# Side-chain replacements in a minibinder against a bacterial flavodoxin-like protein

The target is a bacterial flavodoxin-like domain-containing protein.

Target sequence: MSNQSIKIIYASTSGNVEVVCDTVAEFLKEKGIESELFRSEQTSIDLIRENSLFLFATSTWENGTLNPFYMKLYKEMNELDLTGKRAGFIGLGDIRYEPVLFCAGLDVLKKRFTEKGGEEIHVNLKLNGDPYEFLDTVVKIWVDNFIKVLNKENDSKK

Starting minibinder sequence: MRLEDRMLRLLRRLERDRRLMRLAFKLYVAMFFRPGAEEDPEAKREAVRRFKEQAREVAADRGIDIDDLPDDPEEFVDAFMEKLEEQQ

The predicted pose of the binder on its target:
């Protein structure tokens, strides 16, 4: 377990998701956890097939849809059995849309991951609007708690 | 590079142009997310023709004569990308 790298796969159109993911990676590093960032549209499905621990991050597109740059991986995931794979989920949205649509694009991605056998291992991080004020507060706490959940799961599987 | 990957690069190039991006995303879905679409070249060609009809005015507002671009999906994606790169 100690050498497992978390694969952070993200779709960002304005840079905000990327900023959040960079921050998450730095907080993981402070706790001795390696991670690597990948743009979703540049990511081979082999990355998912060959690894077991992920963070999926995306903003929501128009009318609550999945970010376009995640669509290829989303389609390709339908051909996989994701049993044994674990993931956390990070969404950026804008509450000015109806509340039912807030971060709905993340929910689309999460639904497929779990339907194919993957395990959601922590409460989702869902941020509204500009993330900069939340990085040292909400995001940091979320990462600390993600690590605790991950450690408990790893211990129970021994 | 596969056509889907080139189309995603095209979408990335259009990401700050919401009107054109919305239309190009519909093209992407039509070419790659319909059952059997990956093995149906005529369906992809029809999707390009439909995109050209829908995007004609929007593209013209950006100085692009979409009707001058080929209807063949492979050639269209590459030619459209070249036009966008010329417009800066």
């Amino acid at each position: 377990m100690s050498n497992q790298s978390i694969k952070i796969i993200y779709a960002s159109t304005s840079g905000n998701v990327e900023v959040v993911c960079d921050t998450v990676a730095e907080f993981l590093k402070e706790k001795g956890i390696e991670s690597e960032l990948f743009r979703s549209e540049q990511t081979s499905i082999d990355l998912i097939r060959e690894n077991s621990l992920f963070l999926f991050a995306t903003s929501t597109w128009e009318n609550g849809t999945l970010n376009p740059f995640y669509m290829k991986l989303y389609k390709e995931m339908n051909e996989l059995d994701l049993t044994g794979k674990r993931a956390g989920f990070i969404g950026l949205g804008d509450i000015r849309y109806e509340p039912v649509l807030f971060c709905a694009g993340l929910d689309v991605l999460k639904k497929r991951f779990t339907e194919k056998g993957g395990e959601e291992i922590h409460v989702n991080l869902k941020l509204n609007g500009d993330p900069y004020e939340f990085l040292d507060t909400v995001v940091k706490i979320w990462v600390d708690n993600f690590i605790k959940v991950l450690n408990k799961e790893n211990d129970s599987k021994k | 590079m596969r056509l889907e990957d080139r189309m995603l690069r095209l979408l990335r190039r259009l990401e700050r142009d919401r009107r054109l991006m919305r239309l190009a995303f519909k093209l992407y879905v039509a070419m790659f997310f319909r059952p059997g679409a990956e093995e149906d070249p005529e369906a992809k060609r029809e999707a390009v023709r439909r995109f050209k009809e829908q995007a004609r005015e929007v593209a013209a507002d950006r100085g692009i004569d979409i009707d001058d671009l080929p209807d063949d999906p492979e050639e269209f994606v590459d030619a459209f990308m070249e036009k966008l790169e010329e417009q800066q």

All structures and effects described here come from computational prediction and evaluation of the binding interface, and none is measured.

## Candidate 1: R12I

R12, in the binder's first helix, forms a salt bridge with target E41, hydrogen-bonds to the backbone of target S12 and rests against target F69, with the like-charged target R39 nearby. With isoleucine here, predicted affinity is lower, and the model cannot place the binder reliably. Isoleucine offers neither a charge nor a side-chain hydrogen-bond donor, which probably accounts for the loss.

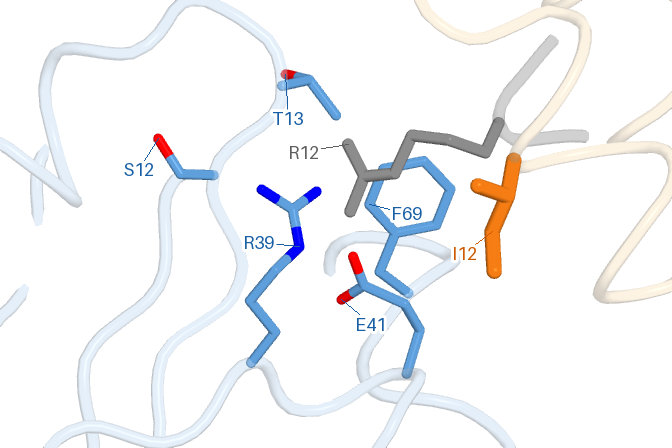
R12I beside target S12, T13, R39, E41 and F69, with the old side chain in gray, the new one in orange and target residues in blue. Here and below, any dashes link polar atoms that lie close in one sampled model; some don't hold up in repeat predictions, and the text doesn't count them.

## Candidate 2: F33V + K52R

F33, in the binder's second helix, lies against target M71 and K75, while K52, in the third, makes no lasting contact with the target. Predicted binding is essentially unchanged, and the parent sequence is kept. V33 reaches M71 but not K75, R52 stays out of the interface, and binder E4 stops packing against target K72. An aromatic ring appears dispensable at position 33.

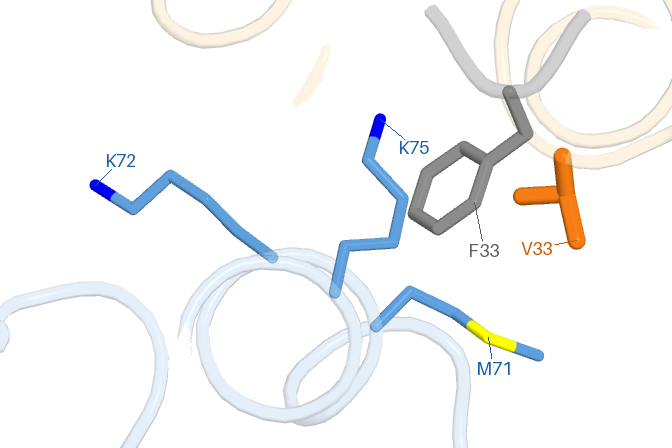
F33V with target M71, K72 and K75.

## Candidate 3: R2K + R12L

Binder R2, in the N-terminal loop, only grazes target E76, whereas R12 bridges to target E41 and contacts S12 and F69. The pair is expected to reduce affinity, and no dependable binding mode emerges. The replacements are not separated, but leucine removes the same polar group as isoleucine did, making position 12 the likelier cause.

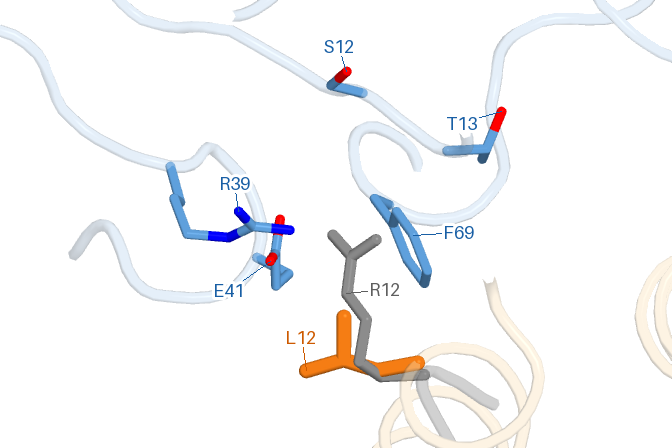
R12L with target S12, T13, R39, E41 and F69.

## Candidate 4: R12W

Tryptophan replaces the binder arginine that pairs with target E41 and touches S12 and F69. This candidate is less likely to bind, by the model, and its placement is uncertain. Bulk and a ring NH do not seem to substitute for a flexible, positively charged side chain beside E41.

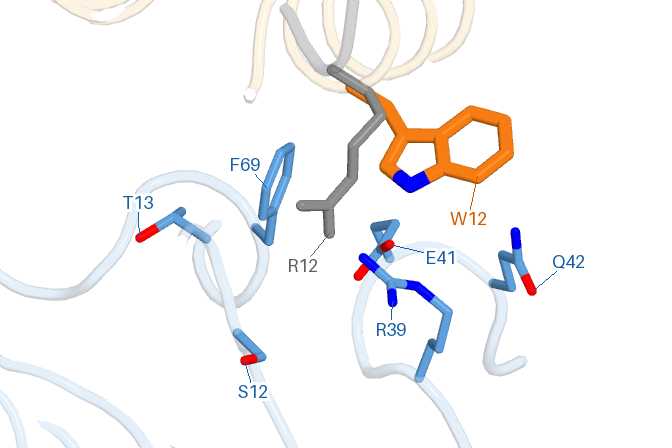
R12W with target S12, T13, R39, E41, Q42 and F69.

## Candidate 5: R22M

R22, in the binder's second helix, lies along target loop residue E62 and forms a salt bridge with it. Methionine reduces predicted binding and leaves the complex without a well-defined arrangement. Because methionine is also long and flexible, the missing charge is the most plausible explanation.

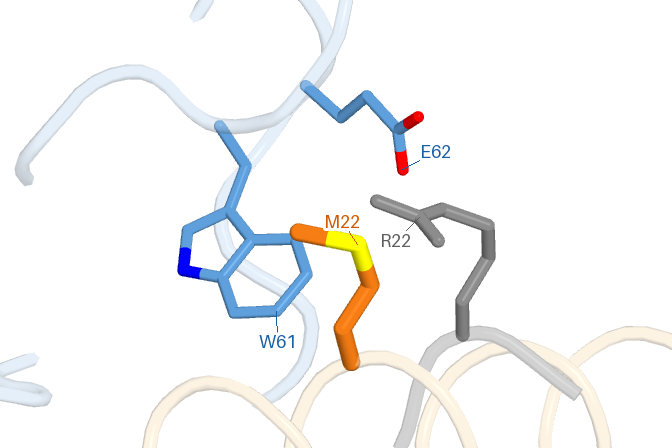
R22M with target W61 and E62.

## Candidate 6: L8T

L8, in the binder's first helix, packs against target K72. Predicted affinity falls with threonine, and the model finds no reliable docked structure. Leucine can cover the hydrocarbon stem of a lysine; threonine is shorter, more polar and less favorable in a helix, any of which could contribute.

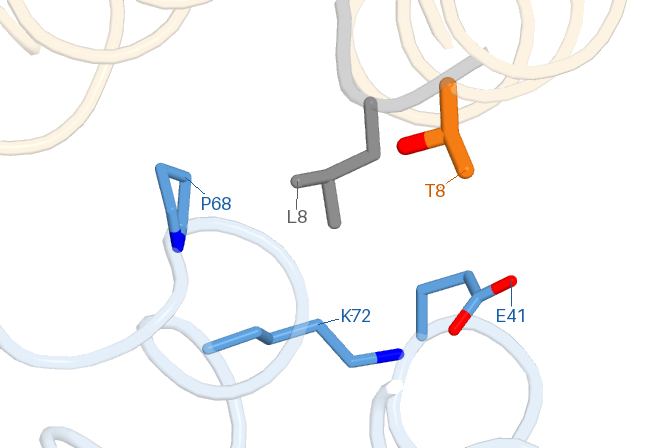
L8T with target E41, P68 and K72.

## Candidate 7: E4Q

Near the start of the binder's first helix, E4 rests on target K72 and forms a salt bridge with target K75. The replacement is expected to reduce affinity, and the binder's position becomes uncertain. Glutamine keeps nearly the same shape without the charge, suggesting that these lysines favor an acidic partner.

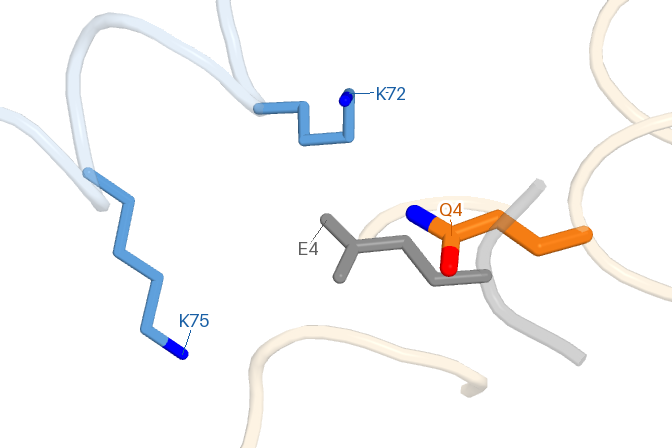
E4Q with target K72 and K75.

## Candidate 8: M21F

M21, in the binder's second helix, sits against a hydrophobic patch formed by target W61, P68 and F69. With phenylalanine, predicted affinity is much higher, and this candidate becomes the parent sequence. F21 touches the same residues, so the gain probably reflects a better fit: a broad, rigid ring suits aromatic and proline neighbors and has less flexibility to lose than methionine.

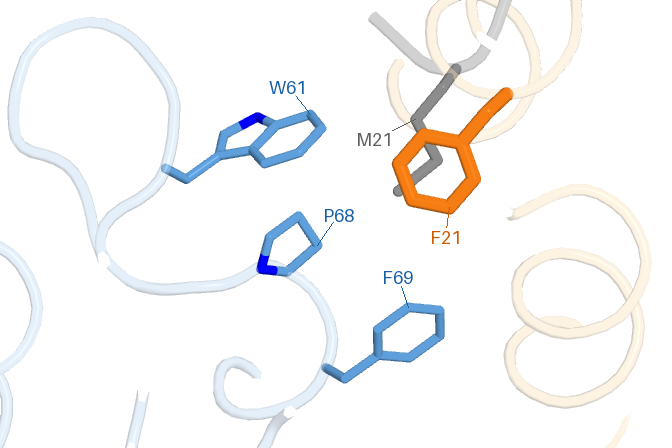
M21F with target W61, P68 and F69.

## Candidate 9: F25V

One helical turn from F21, binder F25 contacts target P68 and M71 in the current parent sequence. Valine improves predicted binding and is carried forward with F21. V25 lies against target W61 and P68, binder Y28 and V29 gain contact with target M71, and F21 moves off P68. The smaller side chain may let the second helix settle more closely along the target.

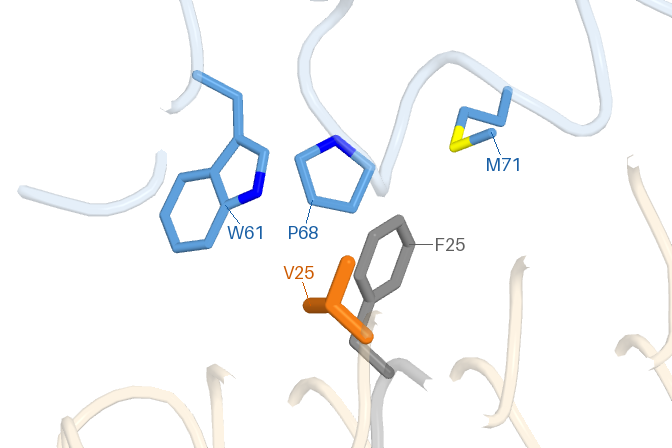
F25V with target W61, P68 and M71.

## Candidate 10: Y28D

Y28, farther along the binder's second helix, now packs against target M71. Aspartate makes the design less likely to bind, by the model. D28 has no persistent target contact, although binder F33 gains one with target K72. A short, charged side chain is probably a poor cover for the nonpolar methionine.

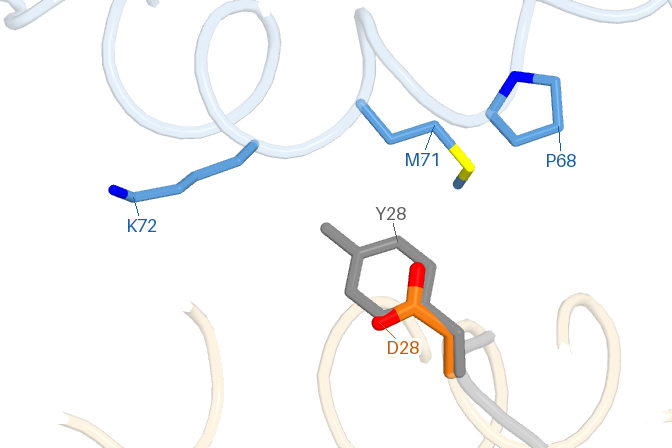
Y28D with target P68, M71 and K72.

## Candidate 11: L11N + F33L

Binder L11, in the first helix, rests on target F69, and F33 contacts target M71 and K75. Predicted binding is sharply reduced, with no trustworthy placement of the binder. Since position 33 earlier tolerated valine, the polar asparagine facing F69 is the stronger suspect, though neither replacement is tested alone.

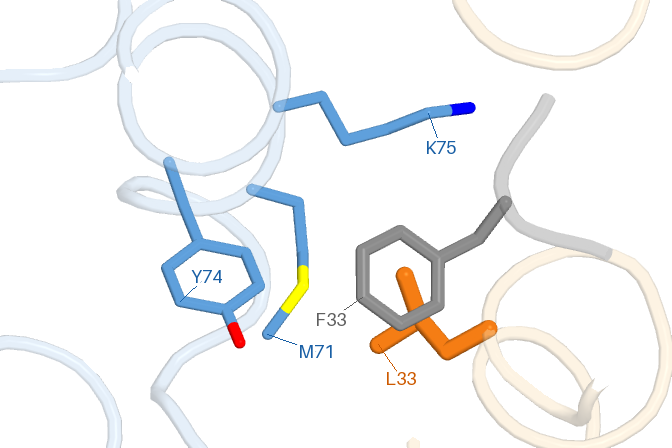
F33L with target M71, Y74 and K75.

## Candidate 12: E4R

This replacement reverses the charge of binder E4, which touches target K72 and pairs with K75. It is expected to reduce affinity greatly. R4 still touches K72 and forms a salt bridge with target E76 in place of K75. Binder D5 loses its salt bridge to K72 and L8 its packing there, while F33 gains contact with that lysine. The new ion pair apparently cannot offset the disruption around K72.

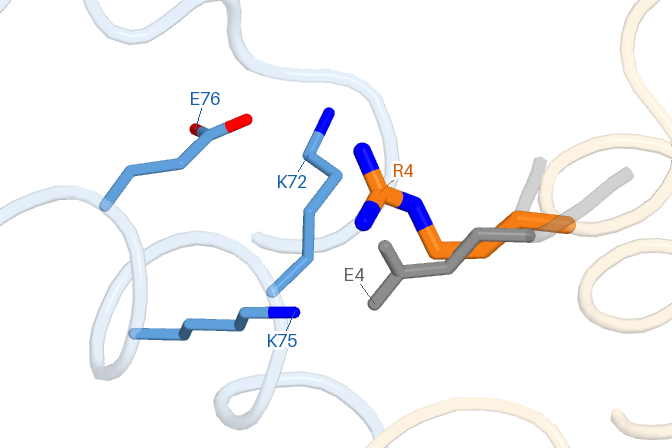
E4R with target K72, K75 and E76.

## Candidate 13: F21V

In the parent sequence, binder F21 lies against target W61 and F69. Predicted affinity is far lower with valine, which only brushes W61 and no longer reaches F69. Hydrophobic character alone seems insufficient: the side chain that helps at position 25 is probably too short to span this patch.

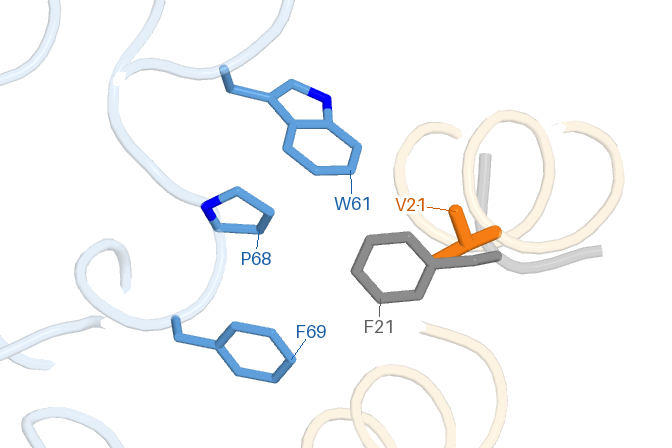
F21V with target W61, P68 and F69.

## Candidate 14: L11D + V29I

Binder L11 contacts target F69, and V29, in the second helix, contacts target M71. By the model, this candidate is much less likely to bind, and its docking is unresolved. Isoleucine adds only a methylene group, whereas aspartate brings a charge to an aromatic surface. L11D is thus the more plausible cause, consistent with candidate 11, but crowding by I29 cannot be excluded.

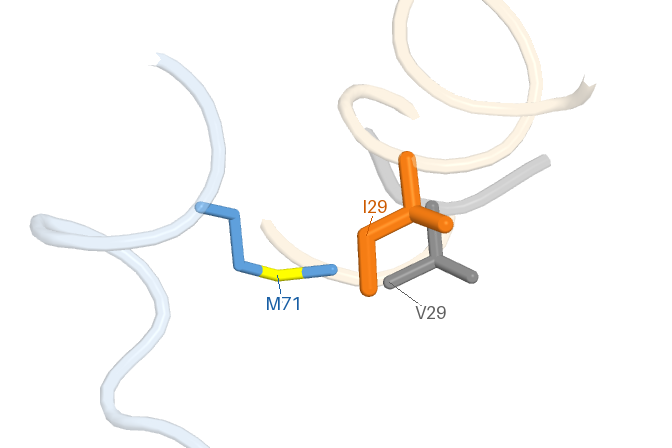
V29I with target M71, the variant superimposed on the parent sequence's pose.

## Candidate 15: E15M + F33I

E15, in the binder's first helix, makes only glancing contact with target S12, T13 and F69, while F33 lies against target M71 and K75. Together the replacements are expected to enhance affinity, and both enter the parent sequence. M15 packs against T13 and F69, and I33 retains M71 and K75. Binder R12 gains packing against target E41 but gives up its hydrogen bond to the S12 backbone. Added nonpolar coverage of F69 is a reasonable explanation, although the credit cannot be divided between the replacements.

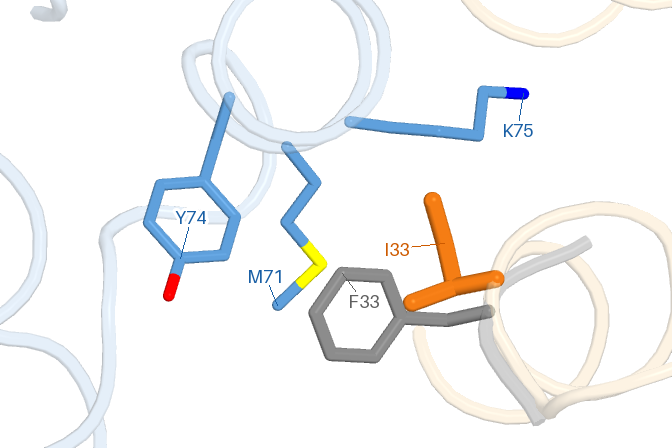
F33I with target M71, Y74 and K75.

## Candidate 16: R2F + R22E

Binder R2 now forms a salt bridge with target E76, close to the like-charged K72. Binder R22 touches target W61 and pairs with E62. Predicted binding is reduced. F2 makes no sustained contact, and E22 stays against W61 but sets a negative charge beside E62. Repulsion there would agree with the effect of R22M, though losing the bridge to E76 may also matter.

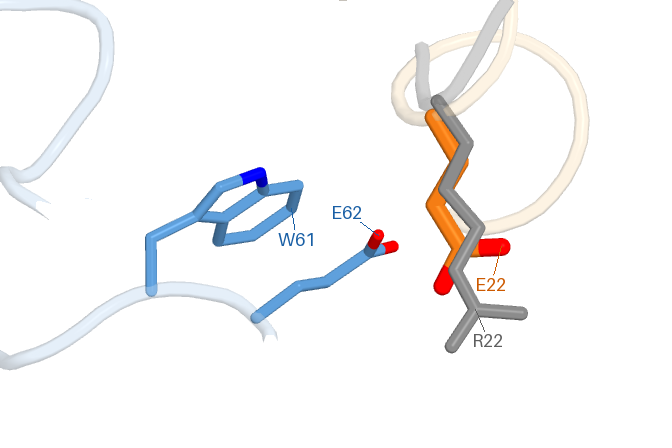
R22E with target W61 and E62.

## Candidate 17: E4Y + F21S

Binder E4 contacts target K72 and pairs with K75, and F21 now covers target T13, W61 and F69. Predicted affinity drops steeply, and the model settles on no reliable complex. Tyrosine removes the acidic charge and serine the aromatic surface. Earlier single replacements show both positions to be sensitive, so both may contribute.

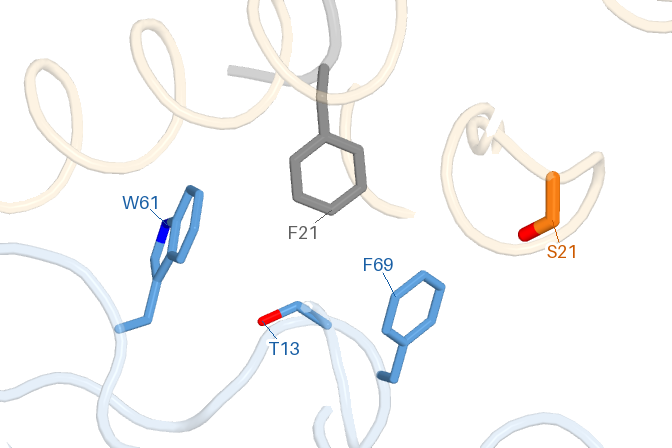
F21S with target T13, W61 and F69, the variant superimposed on the parent sequence's pose.

## Candidate 18: D5E + F21R

D5, in the binder's first helix, forms a salt bridge with target K72, and F21 lies against target T13, W61 and F69. A large reduction in affinity is expected, and the binding mode is uncertain. D5E lengthens the side chain but preserves its charge, so the arginine on a largely hydrophobic patch is the likelier cause, although it is not isolated.

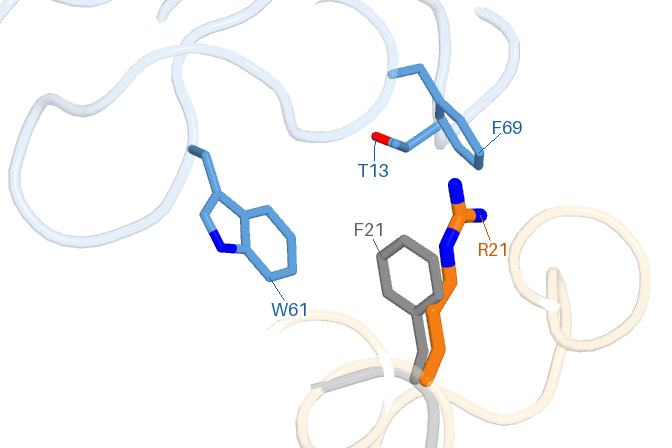
F21R with target T13, W61 and F69, the variant superimposed on the parent sequence's pose.

## Final design

The best design is candidate 15, which carries E15M + M21F + F25V + F33I. Its predicted binding is greatly improved over the starting sequence, and its interface is modelled with confidence.

Final sequence: MRLEDRMLRLLRRLMRDRRLFRLAVKLYVAMFIRPGAEEDPEAKREAVRRFKEQAREVAADRGIDIDDLPDDPEEFVDAFMEKLEEQQ

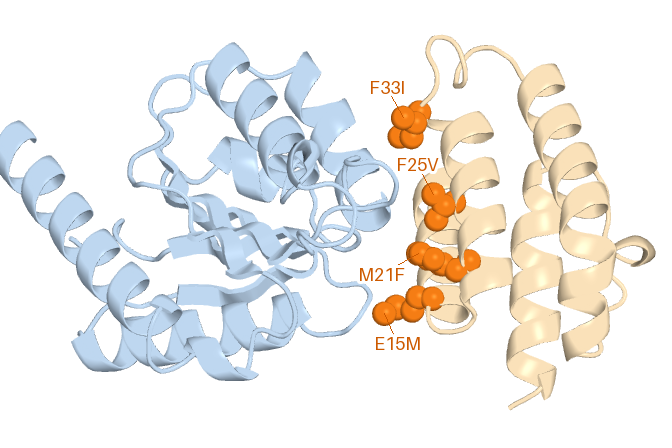
The final complex, with the target in pale blue, the binder in pale orange and side chains that differ from the start as orange spheres.

## What the target favors

The predictions favor a hydrophobic center supplied by the binder's first two helices. Position 21 has the clearest preference, for phenylalanine against target W61 and F69, with L11 and M15 adding nonpolar cover on F69. Valine is preferred to phenylalanine at position 25, over target P68. Y28, V29 and I33 cover target M71, and position 33 needs no ring.

Around this center, the predictions favor complementary charges. Binder R12 and R22 meet target E41 and E62, while E4 and D5 meet target K75 and K72, with L8 packed against the latter. Binder R2 also pairs with target E76, E38 pairs with K75, and the F32 backbone hydrogen-bonds to K75, although these interactions are not tested individually.

The model disfavors removing or reversing the charge at positions 4, 12 and 22, shrinking position 21, and placing short polar residues at 8 or 28. Polar or charged side chains at 11 and 21 also appear best avoided, though that evidence comes only from paired replacements.